# Antibody Fv mutations at the interface with PemK

The target was the growth inhibitor PemK from Pseudomonadota, the toxin of a bacterial toxin-antitoxin pair.

Target sequence: MEMIQRGDLVTVSLQGDYGKPRPALIVQSDLLTELDSVALCPVTSDLRNAIFRVTVEPTAANGLRTLSQVMVDKISTLPRNKISEPFGRLNDERMKAIERALLLIIGII

The site combined strand residues (T11 to S13, R22, P23, F87) with loops, mainly D17 to P21, S45, P58 to A60, G63 to T66 and N81 to P86. The binder was an antibody Fv.

Starting sequences: VH: EVQLVQSGAEVKKPGSSVKVSCKASGGSFRNSEFSWVRQAPGQGLEWMGVIVPITGTTNYAQKFQGRVTITADESTSTAYMELSSLRSEDTAVYYCARWIEKDKYSYSFDYWGQGTLVTVSS VL: NFMLTQPHSVSESPGKTVTISCTRSSGKIFFYFVQWYQQRPGSAPTTVIYDKDERPSGVPDRFSGSIDSSSNSASLTISGLKTEDEADYYCQSFGSNRFVFVFGGGTKLTVL

Co-folded model of the target and the binder:
């Protein structure tokens, strides 16, 4: 059992033994610590020019290996047992960009 | 073609330091990661540490923390490993290993240098 | 910190199949890719499996890799054994800190 916080970058395994582990960004509220499932957005290095993708450069703090994009339009939930311990965190400026994209995706703004 | 060419064998006295170089050719030096791995005679592979030139990130195995320094020089495409306070049990072949794959979020050592024998004896 | 445990040695006859195991001590193995390296005497290691089950170009398809989450282990399987397969084999993986790497202790494969 590991402590996962909003803004953490984690590895997810969607298909267990048959899948490939992929990075994802935790967007779940830190107030929702007892849920069995965690809200997250996938991270990809397959870069596209799209409104709902937030570009993130690799840094020591975020632990990414290459220029990446958070796919905000692909937000989903996964059980905690498919989510690793965190390997890094996004900075506050990037998290604000993620939050703005989420508001656009769900139609609030 | 990707190649890693290491500096030549060295004989060192206990208490001294050694610095091994690893010249990389082919591929993007900046988009690579370089690890150093050693192998004592008759023993297995032992990871020492990594450097990520694009971010400057280094990390060292706990066993070598405080004695190892790994650096990279993008202008010469060369990675370095310096091990200080040498002891006889540091006698080993030292390999540099390079990972280039940038699109899969995987981590494997795709390319290995030829190895550098460092012998520590009085 | 975690460890990868391999059998010290395995042996099998030419033409047969051998499986070398690699058990991870902590963290679920399916979160972390596992690589397999072959090392012949006097040579640098070479990759025979990366990313759990992928073969680099030039590695024969008789080499295969898999993981099993129930035993928290990876396996290298070599079918149709040949005498040139006699070597040391190492698994390798990484930790939750993606910049920590660990090798297994190595397995000496003898082809008799």
């Amino acid at each position: 059992m590991e402590m996962i916080q909003r803004g953490d970058l984690v590895t997810v395994s969607l298909q267990g033994d048959y899948g490939k582990p992929r990075p994802a960004l935790i967007v779940q509220s830190d107030l929702l610590t007892e849920l069995d499932s965690v809200a997250l957005c996938p991270v990809t290095s397959d870069l596209r020019n799209a409104i709902f993708r937030v570009t993130v450069e690799p840094t020591a703090a975020n632990g990414l290996r290459t220029l990446s994009q958070v796919m905000v339009d692909k937000i989903s939930t996964l059980p905690r047992n498919k989510i690793s311990e965190p390997f890094g965190r996004l900075n506050d400026e990037r998290m604000k960009a993620i939050e703005r994209a989420l508001l656009l995706i769900i139609g609030i703004i | 073609e990707v190649q890693l060419v290491q500096s030549g064998a060295e004989v060192k006295k206990p208490g001294s330091s050694v610095k091994v170089s690893c010249k990389a050719s082919g591929g993007s030096f900046r988009n690579s990661e370089f690890s150093w791995v050693r192998q004592a005679p008759g023993q297995g592979l032992e990871w020492m540490g990594v450097i990520v030139p694009i971010t400057g990130t280094t990390n060292y195995a706990q066993k070598f923390q405080g004695r190892v320094t790994i650096t990279a020089d993008e202008s010469t495409s060369t990675a370095y490993m310096e091990l200080s306070s040498l002891r006889s049990e540091d006698t080993a072949v030292y390999y540099c290993a390079r990972w280039i794959e940038k699109d899969k979020y995987s981590y494997s050592f795709d390319y290995w240098g030829q190895g550098t024998l460092v012998t520590v004896s009085s | 910190n975690f460890m990868l445990t391999q059998p010290h040695s395995v042996s099998e006859s030419p033409g047969k199949t051998v499986t070398i195991s690699c058990t991870r001590s902590s963290g679920k193995i399916f979160f972390y890719f596992v690589q397999w390296y072959q090392q012949r005497p006097g040579s640098a290691p070479t990759t025979v499996i990366y990313d759990k089950d992928e073969r680099p170009s030039g590695v024969p398809d008789r080499f295969s890799g898999s993981i099993d989450s129930s035993s928290n282990s990876a396996s290298l399987t070599i079918s149709g054994l040949k005498t040139e397969d006699e070597a040391d084999y190492y698994c390798q993986s990484f930790g939750s800190n993606r910049f920590v790497f660990v090798f297994g202790g190595g397995t000496k494969l003898t082809v008799l």

Binder residues are labelled heavy or light, and unlabelled residues belong to PemK. Numbering runs sequentially along each chain and follows no antibody scheme. Nothing here was measured, so treat both the structures and the effects on binding as a prediction model's plausible guesses. Each mutant was compared with the parent, meaning the best design up to that point.

## Heavy K104D

Heavy K104 in CDR-H3 only grazed R22. Reversing its charge improved predicted binding, and this mutant became the parent.

The aspartate formed a salt bridge with R22 and hydrogen bonds with T44 and S45, while its backbone bonded to K20. Nearby, heavy E101 gained a hydrogen bond to S45, as did heavy S106 to K20. A short acid probably suited this basic, hydroxyl-rich patch better than another positive charge.

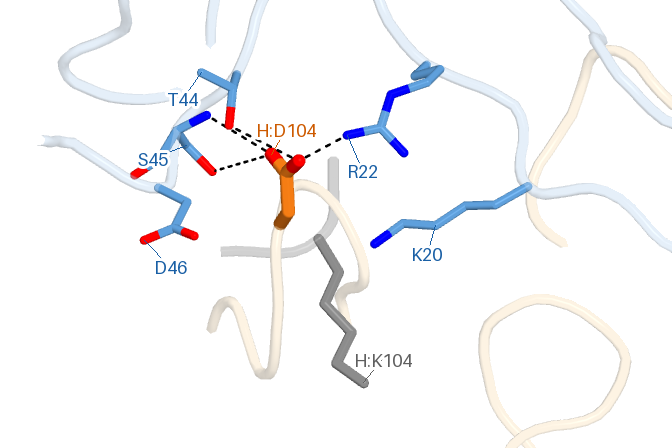
Heavy K104D, with the old side chain in gray, the new one in orange, and target K20, R22, T44 and S45 in blue. Dashes in these pictures mark polar contacts in a single prediction; the description keeps to bonds found in a majority of the models.

## Heavy Y107D

Heavy Y107, also in CDR-H3, lay against R65. With aspartate there, predicted binding was reduced.

The new residue did form a salt bridge with R65, although heavy D104 lost a hydrogen bond to S45. An aromatic ring offers arginine a broad surface to rest on, and a small carboxylate that is costly to strip of water apparently could not replace it.

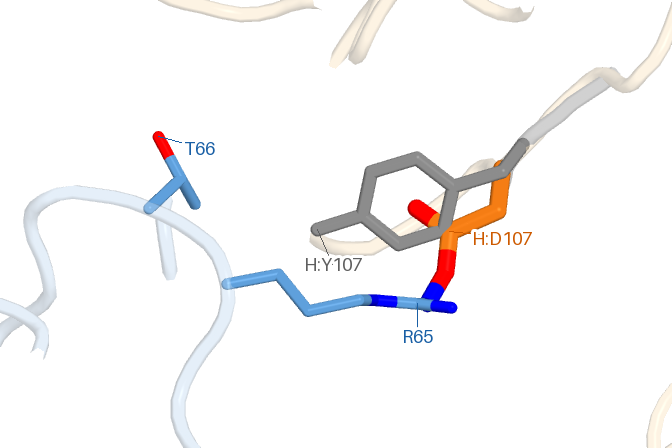
Heavy Y107D beside target R65 and T66.

## Light R98I

In CDR-L3, light R98 rested on F87 and hydrogen bonded to R65 through its backbone, with its positive charge close to that of R65. Isoleucine reduced predicted binding sharply.

The mutant could not be placed reliably on the target, so there were no new contacts to interpret. The arginine's long reach to F87, or its influence on loop shape, may have outweighed any charge repulsion.

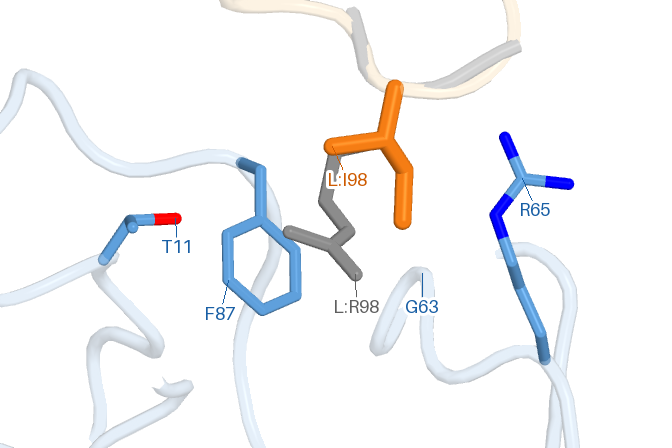
Light R98I with target T11, G63, R65 and F87.

## Heavy Y107E

This mutation exchanged the heavy Y107 ring lying on R65 for glutamate, which reaches farther than aspartate. The result was reduced predicted binding.

A salt bridge to R65 formed here too, and light D51 paired with K20, while heavy D104 again lost a bond to S45. Since both acids fell short, the missing ring is a likelier explanation than insufficient reach.

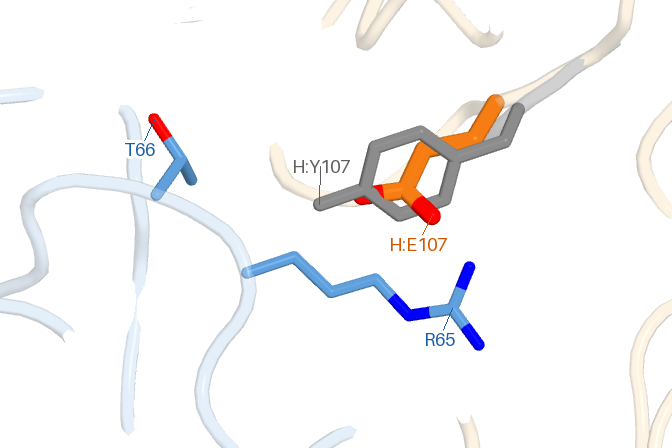
Heavy Y107E next to target R65 and T66.

## Heavy E33D

Heavy E33 in CDR-H1 leaned on R65 and formed a salt bridge with it. Shortening it to aspartate left predicted binding essentially unchanged, so the parent stayed.

The packing disappeared but the salt bridge survived, suggesting that charge mattered more than length at this position.

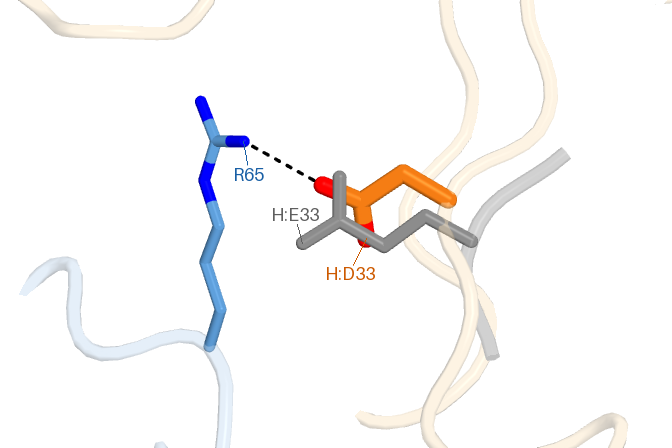
Heavy E33D and target R65.

## Heavy W99R

Heavy W99 in CDR-H3 made only marginal contact with R65. Predicted binding was about the same with arginine, and the mutation was not kept.

The new side chain lay against R65 despite their like charges. Heavy D104 lost its salt bridge to R22 and gained a hydrogen bond to the R65 backbone. Gains and losses may have cancelled, and the tryptophan ring seemed dispensable.

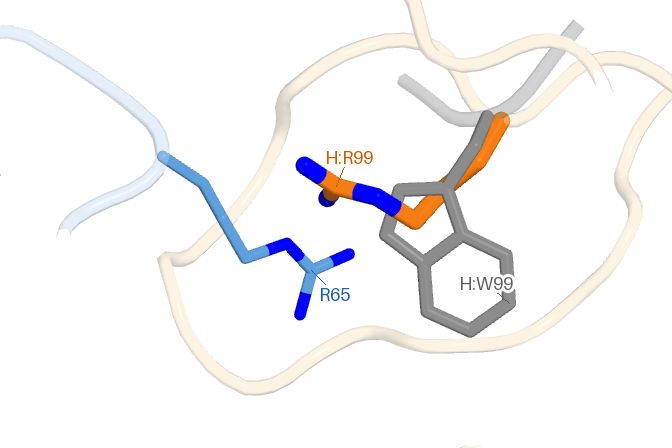
Heavy W99R alongside target R65.

## Heavy E33R

Here heavy E33, the salt bridge partner of R65, became an arginine itself. This reduced predicted binding.

Heavy R33 touched R65 and hydrogen bonded to its backbone, but like charges now stood where an ion pair had been. Heavy D104 also lost contacts with K20, T44 and S45. Given that aspartate was tolerated, the position appeared to prefer a negative charge.

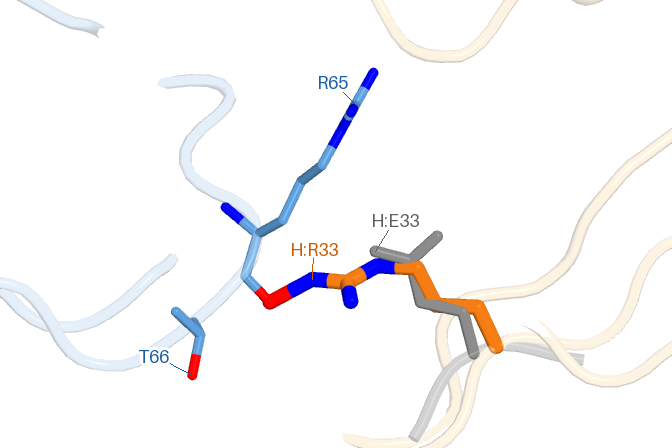
Heavy E33R with target R65 and T66.

## Light F30M

Light F30 in CDR-L1 covered S13 and G16. Methionine made no appreciable difference to predicted binding, and phenylalanine was retained.

Light M30 held the S13 contact and gave up G16. A flexible hydrophobic side chain seemed adequate here.

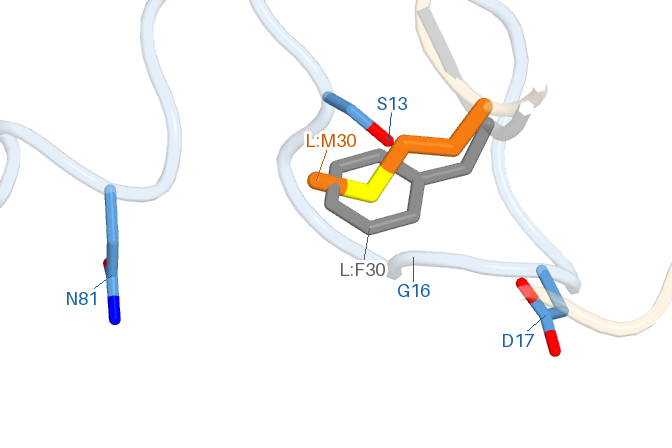
Light F30M near target S13, G16, D17 and N81.

## Heavy Y105T

Heavy Y105 in CDR-H3 sat against P23, T44 and S45 and hydrogen bonded to S68. When it was trimmed to threonine, predicted binding stayed roughly level, leaving the parent in place.

The threonine touched R22 instead, and neighbouring contacts shifted, with heavy W99 settling on R65 and heavy E101 on T66. The loop may have compensated by rearranging, a reminder that a well-connected residue can still be replaceable.

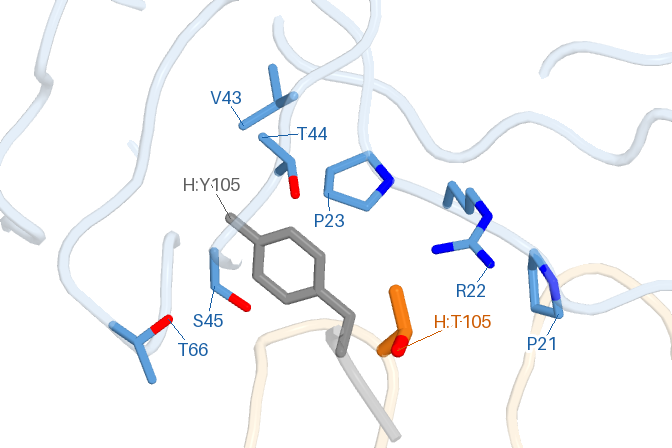
Heavy Y105T among target R22, P23, T44 and S45.

## Light Y32M

Light Y32 in CDR-L1 just brushed P21 and E85. Predicted binding was effectively unchanged by methionine, which was not carried forward.

It made no consistent target contact, and a few others lapsed, including light F31 on S13. The position probably contributed little directly.

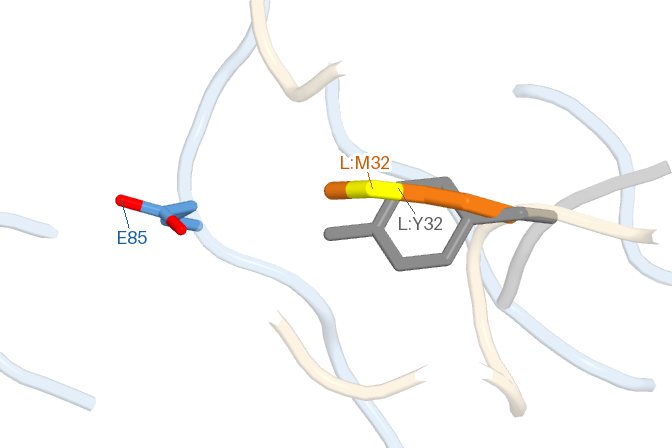
Light Y32M and target E85.

## Light F31W

Light F31 in CDR-L1 nestled against S13, K82, I83 and S84. Enlarging it to tryptophan reduced predicted binding.

The bigger ring kept those neighbours and added T11 and V12, so its contacts do not explain the decline. Its bulk may have shifted the light chain, since light K52 lost touch with Y18.

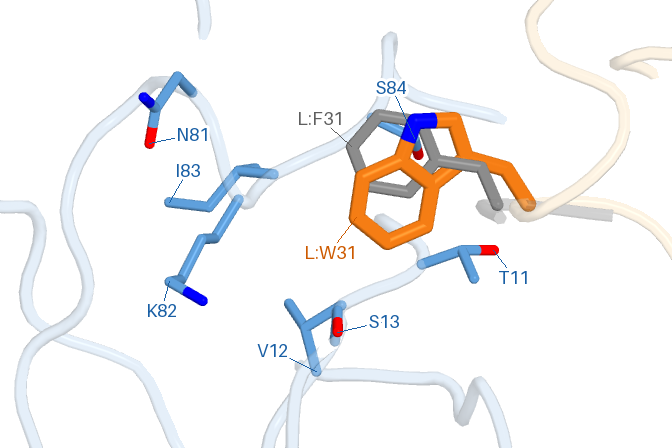
Light F31W against target T11 to S13 and N81 to S84.

## Light F30S + Y32K + K52L + R98M

These mutations spanned all the light CDRs. In the parent, light F30 covered S13 and G16, light Y32 skimmed P21 and E85, light K52 touched Y18 and bonded to the G19 backbone, and light R98 engaged R65 and F87. Together, the replacements greatly reduced predicted binding.

No dependable bound arrangement emerged. Losing light R98 is a reasonable suspect, because light R98I alone had a similar effect. Methionine was never tested there by itself, however, and the other mutations could have contributed.

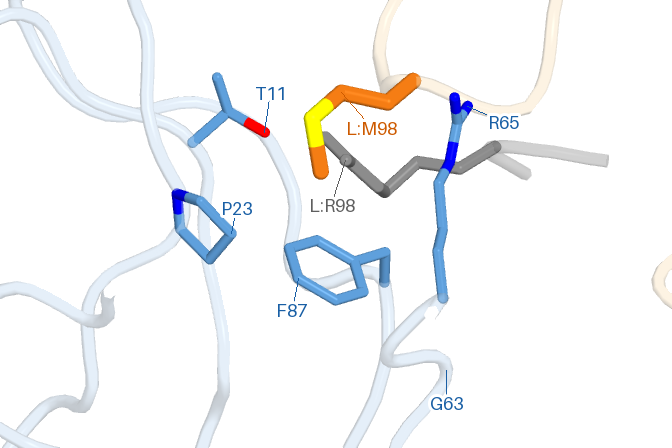
Light R98M with target T11, P23, G63, R65 and F87.

## Light F31S

Serine replaced the light F31 ring that sat on S13 and K82 to S84. Predicted binding was reduced.

The small polar side chain scarcely reached T11 and P21, and light F30 lost its contact with S13. Read alongside the tryptophan mutant, this suggests a surface that needs hydrophobic cover of about phenylalanine's size.

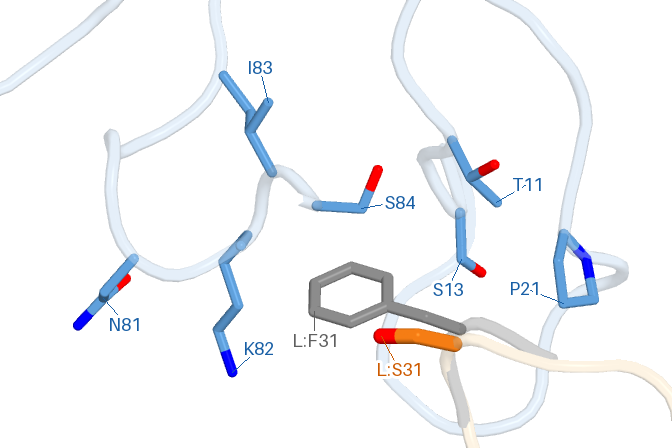
Light F31S with target T11, S13, P21 and K82 to S84.

## Heavy W99L

Heavy W99, at the fringe of R65, was changed to leucine. Predicted binding improved, making this mutant the new parent.

Leucine hardly touched R65 either, and the only other difference was that heavy E33 stopped packing against R65. The contacts therefore offer no clear explanation. A compact, neutral residue may fit the base of CDR-H3 better than tryptophan or arginine.

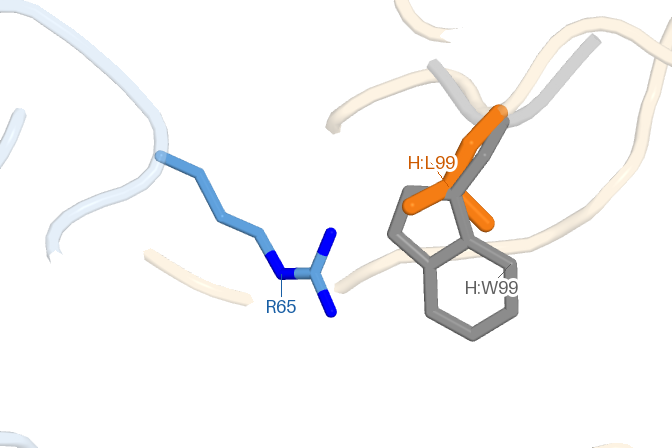
Heavy W99L near target R65.

## Heavy T55H + heavy E101V + light K52Y + light F101Y

Heavy T55 in CDR-H2 touched P58, and heavy E101 in CDR-H3 hydrogen bonded to S45. Light K52 in CDR-L2 contacted Y18 and the G19 backbone, while light F101 in CDR-L3 lay just within reach of R65. Changing them together improved predicted binding, and all were carried into the parent.

Heavy H55 hydrogen bonded to the backbones of T59 and L64 and fitted against T59, A60 and G63, with heavy I54 taking over P58. Heavy V101 rested on R65, light Y52 lay on P21, and light Y101 hydrogen bonded to R65. Heavy D104 traded its T44 contacts for a bond to the R65 backbone.

Fuller enclosure of R65, bonds to exposed loop backbone and ring packing on proline could all have helped, but no mutation was tested alone, so none can be credited individually.

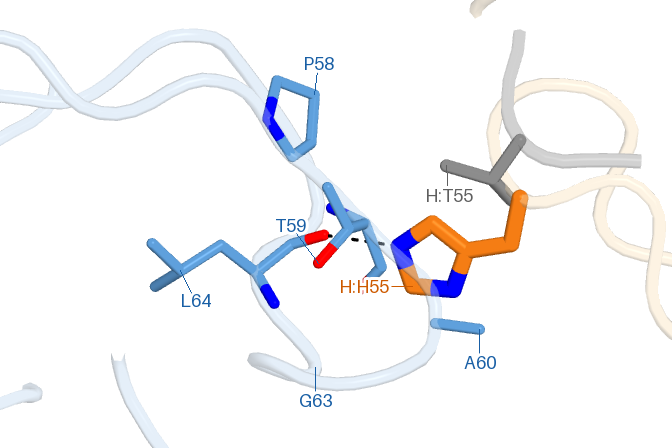
Heavy T55H beside target P58, T59, A60, G63 and L64.

## Light F31S, repeated

In this parent, light F31 contacted T11, V12 and K82 to S84. Substituting serine again reduced predicted binding, so phenylalanine stayed.

Serine made only glancing contact with T11, P21 and S84. The gains elsewhere apparently had not made this aromatic contact redundant.

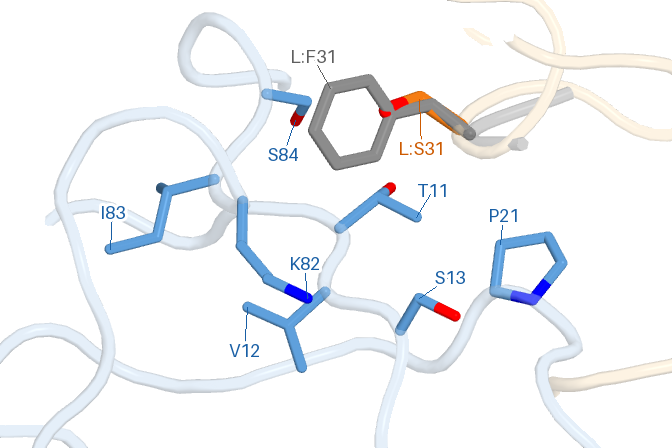
Light F31S with target T11 to S13, P21 and K82 to S84.

## The best design

The top-ranked design carried heavy T55H + W99L + E101V + K104D and light K52Y + F101Y. Its predicted binding was greatly improved over the start, and its interface was modelled with confidence.

Final sequences: VH: EVQLVQSGAEVKKPGSSVKVSCKASGGSFRNSEFSWVRQAPGQGLEWMGVIVPIHGTTNYAQKFQGRVTITADESTSTAYMELSSLRSEDTAVYYCARLIVKDDYSYSFDYWGQGTLVTVSS VL: NFMLTQPHSVSESPGKTVTISCTRSSGKIFFYFVQWYQQRPGSAPTTVIYDYDERPSGVPDRFSGSIDSSSNSASLTISGLKTEDEADYYCQSFGSNRFVYVFGGGTKLTVL

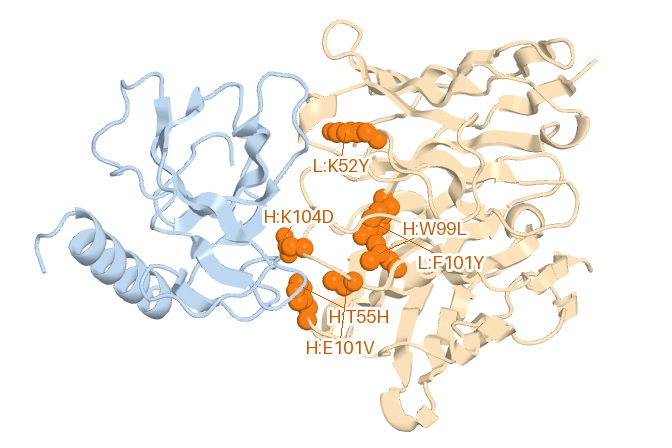
The whole final complex, with the target in pale blue, the binder in pale orange and side chains that differ from the start as orange spheres.

## What PemK wanted from a binder

The predictions favored surrounding R65 with mixed chemistry: an acid at heavy 33 and a tyrosine ring at heavy 107, joined in the best design by heavy V101 and light Y101. They also favored arginine at light 98, reaching F87, and phenylalanine at light 31, covering the surface between T11 and S84.

Aspartate beat lysine at heavy 104, although its partners shifted from R22, T44 and S45 to L64 and the R65 backbone. Leucine was the best residue tried at heavy 99. Heavy H55, light Y52 and the residues at both 101 positions were supported only as a group. Light 30, light 32 and heavy 105 each tolerated the single replacement tested.

The changes to avoid, by these predictions, were an acid in place of the heavy Y107 ring, a positive charge at heavy 33, a larger or much smaller residue at light 31, and removal of light R98 merely because it sat near another arginine.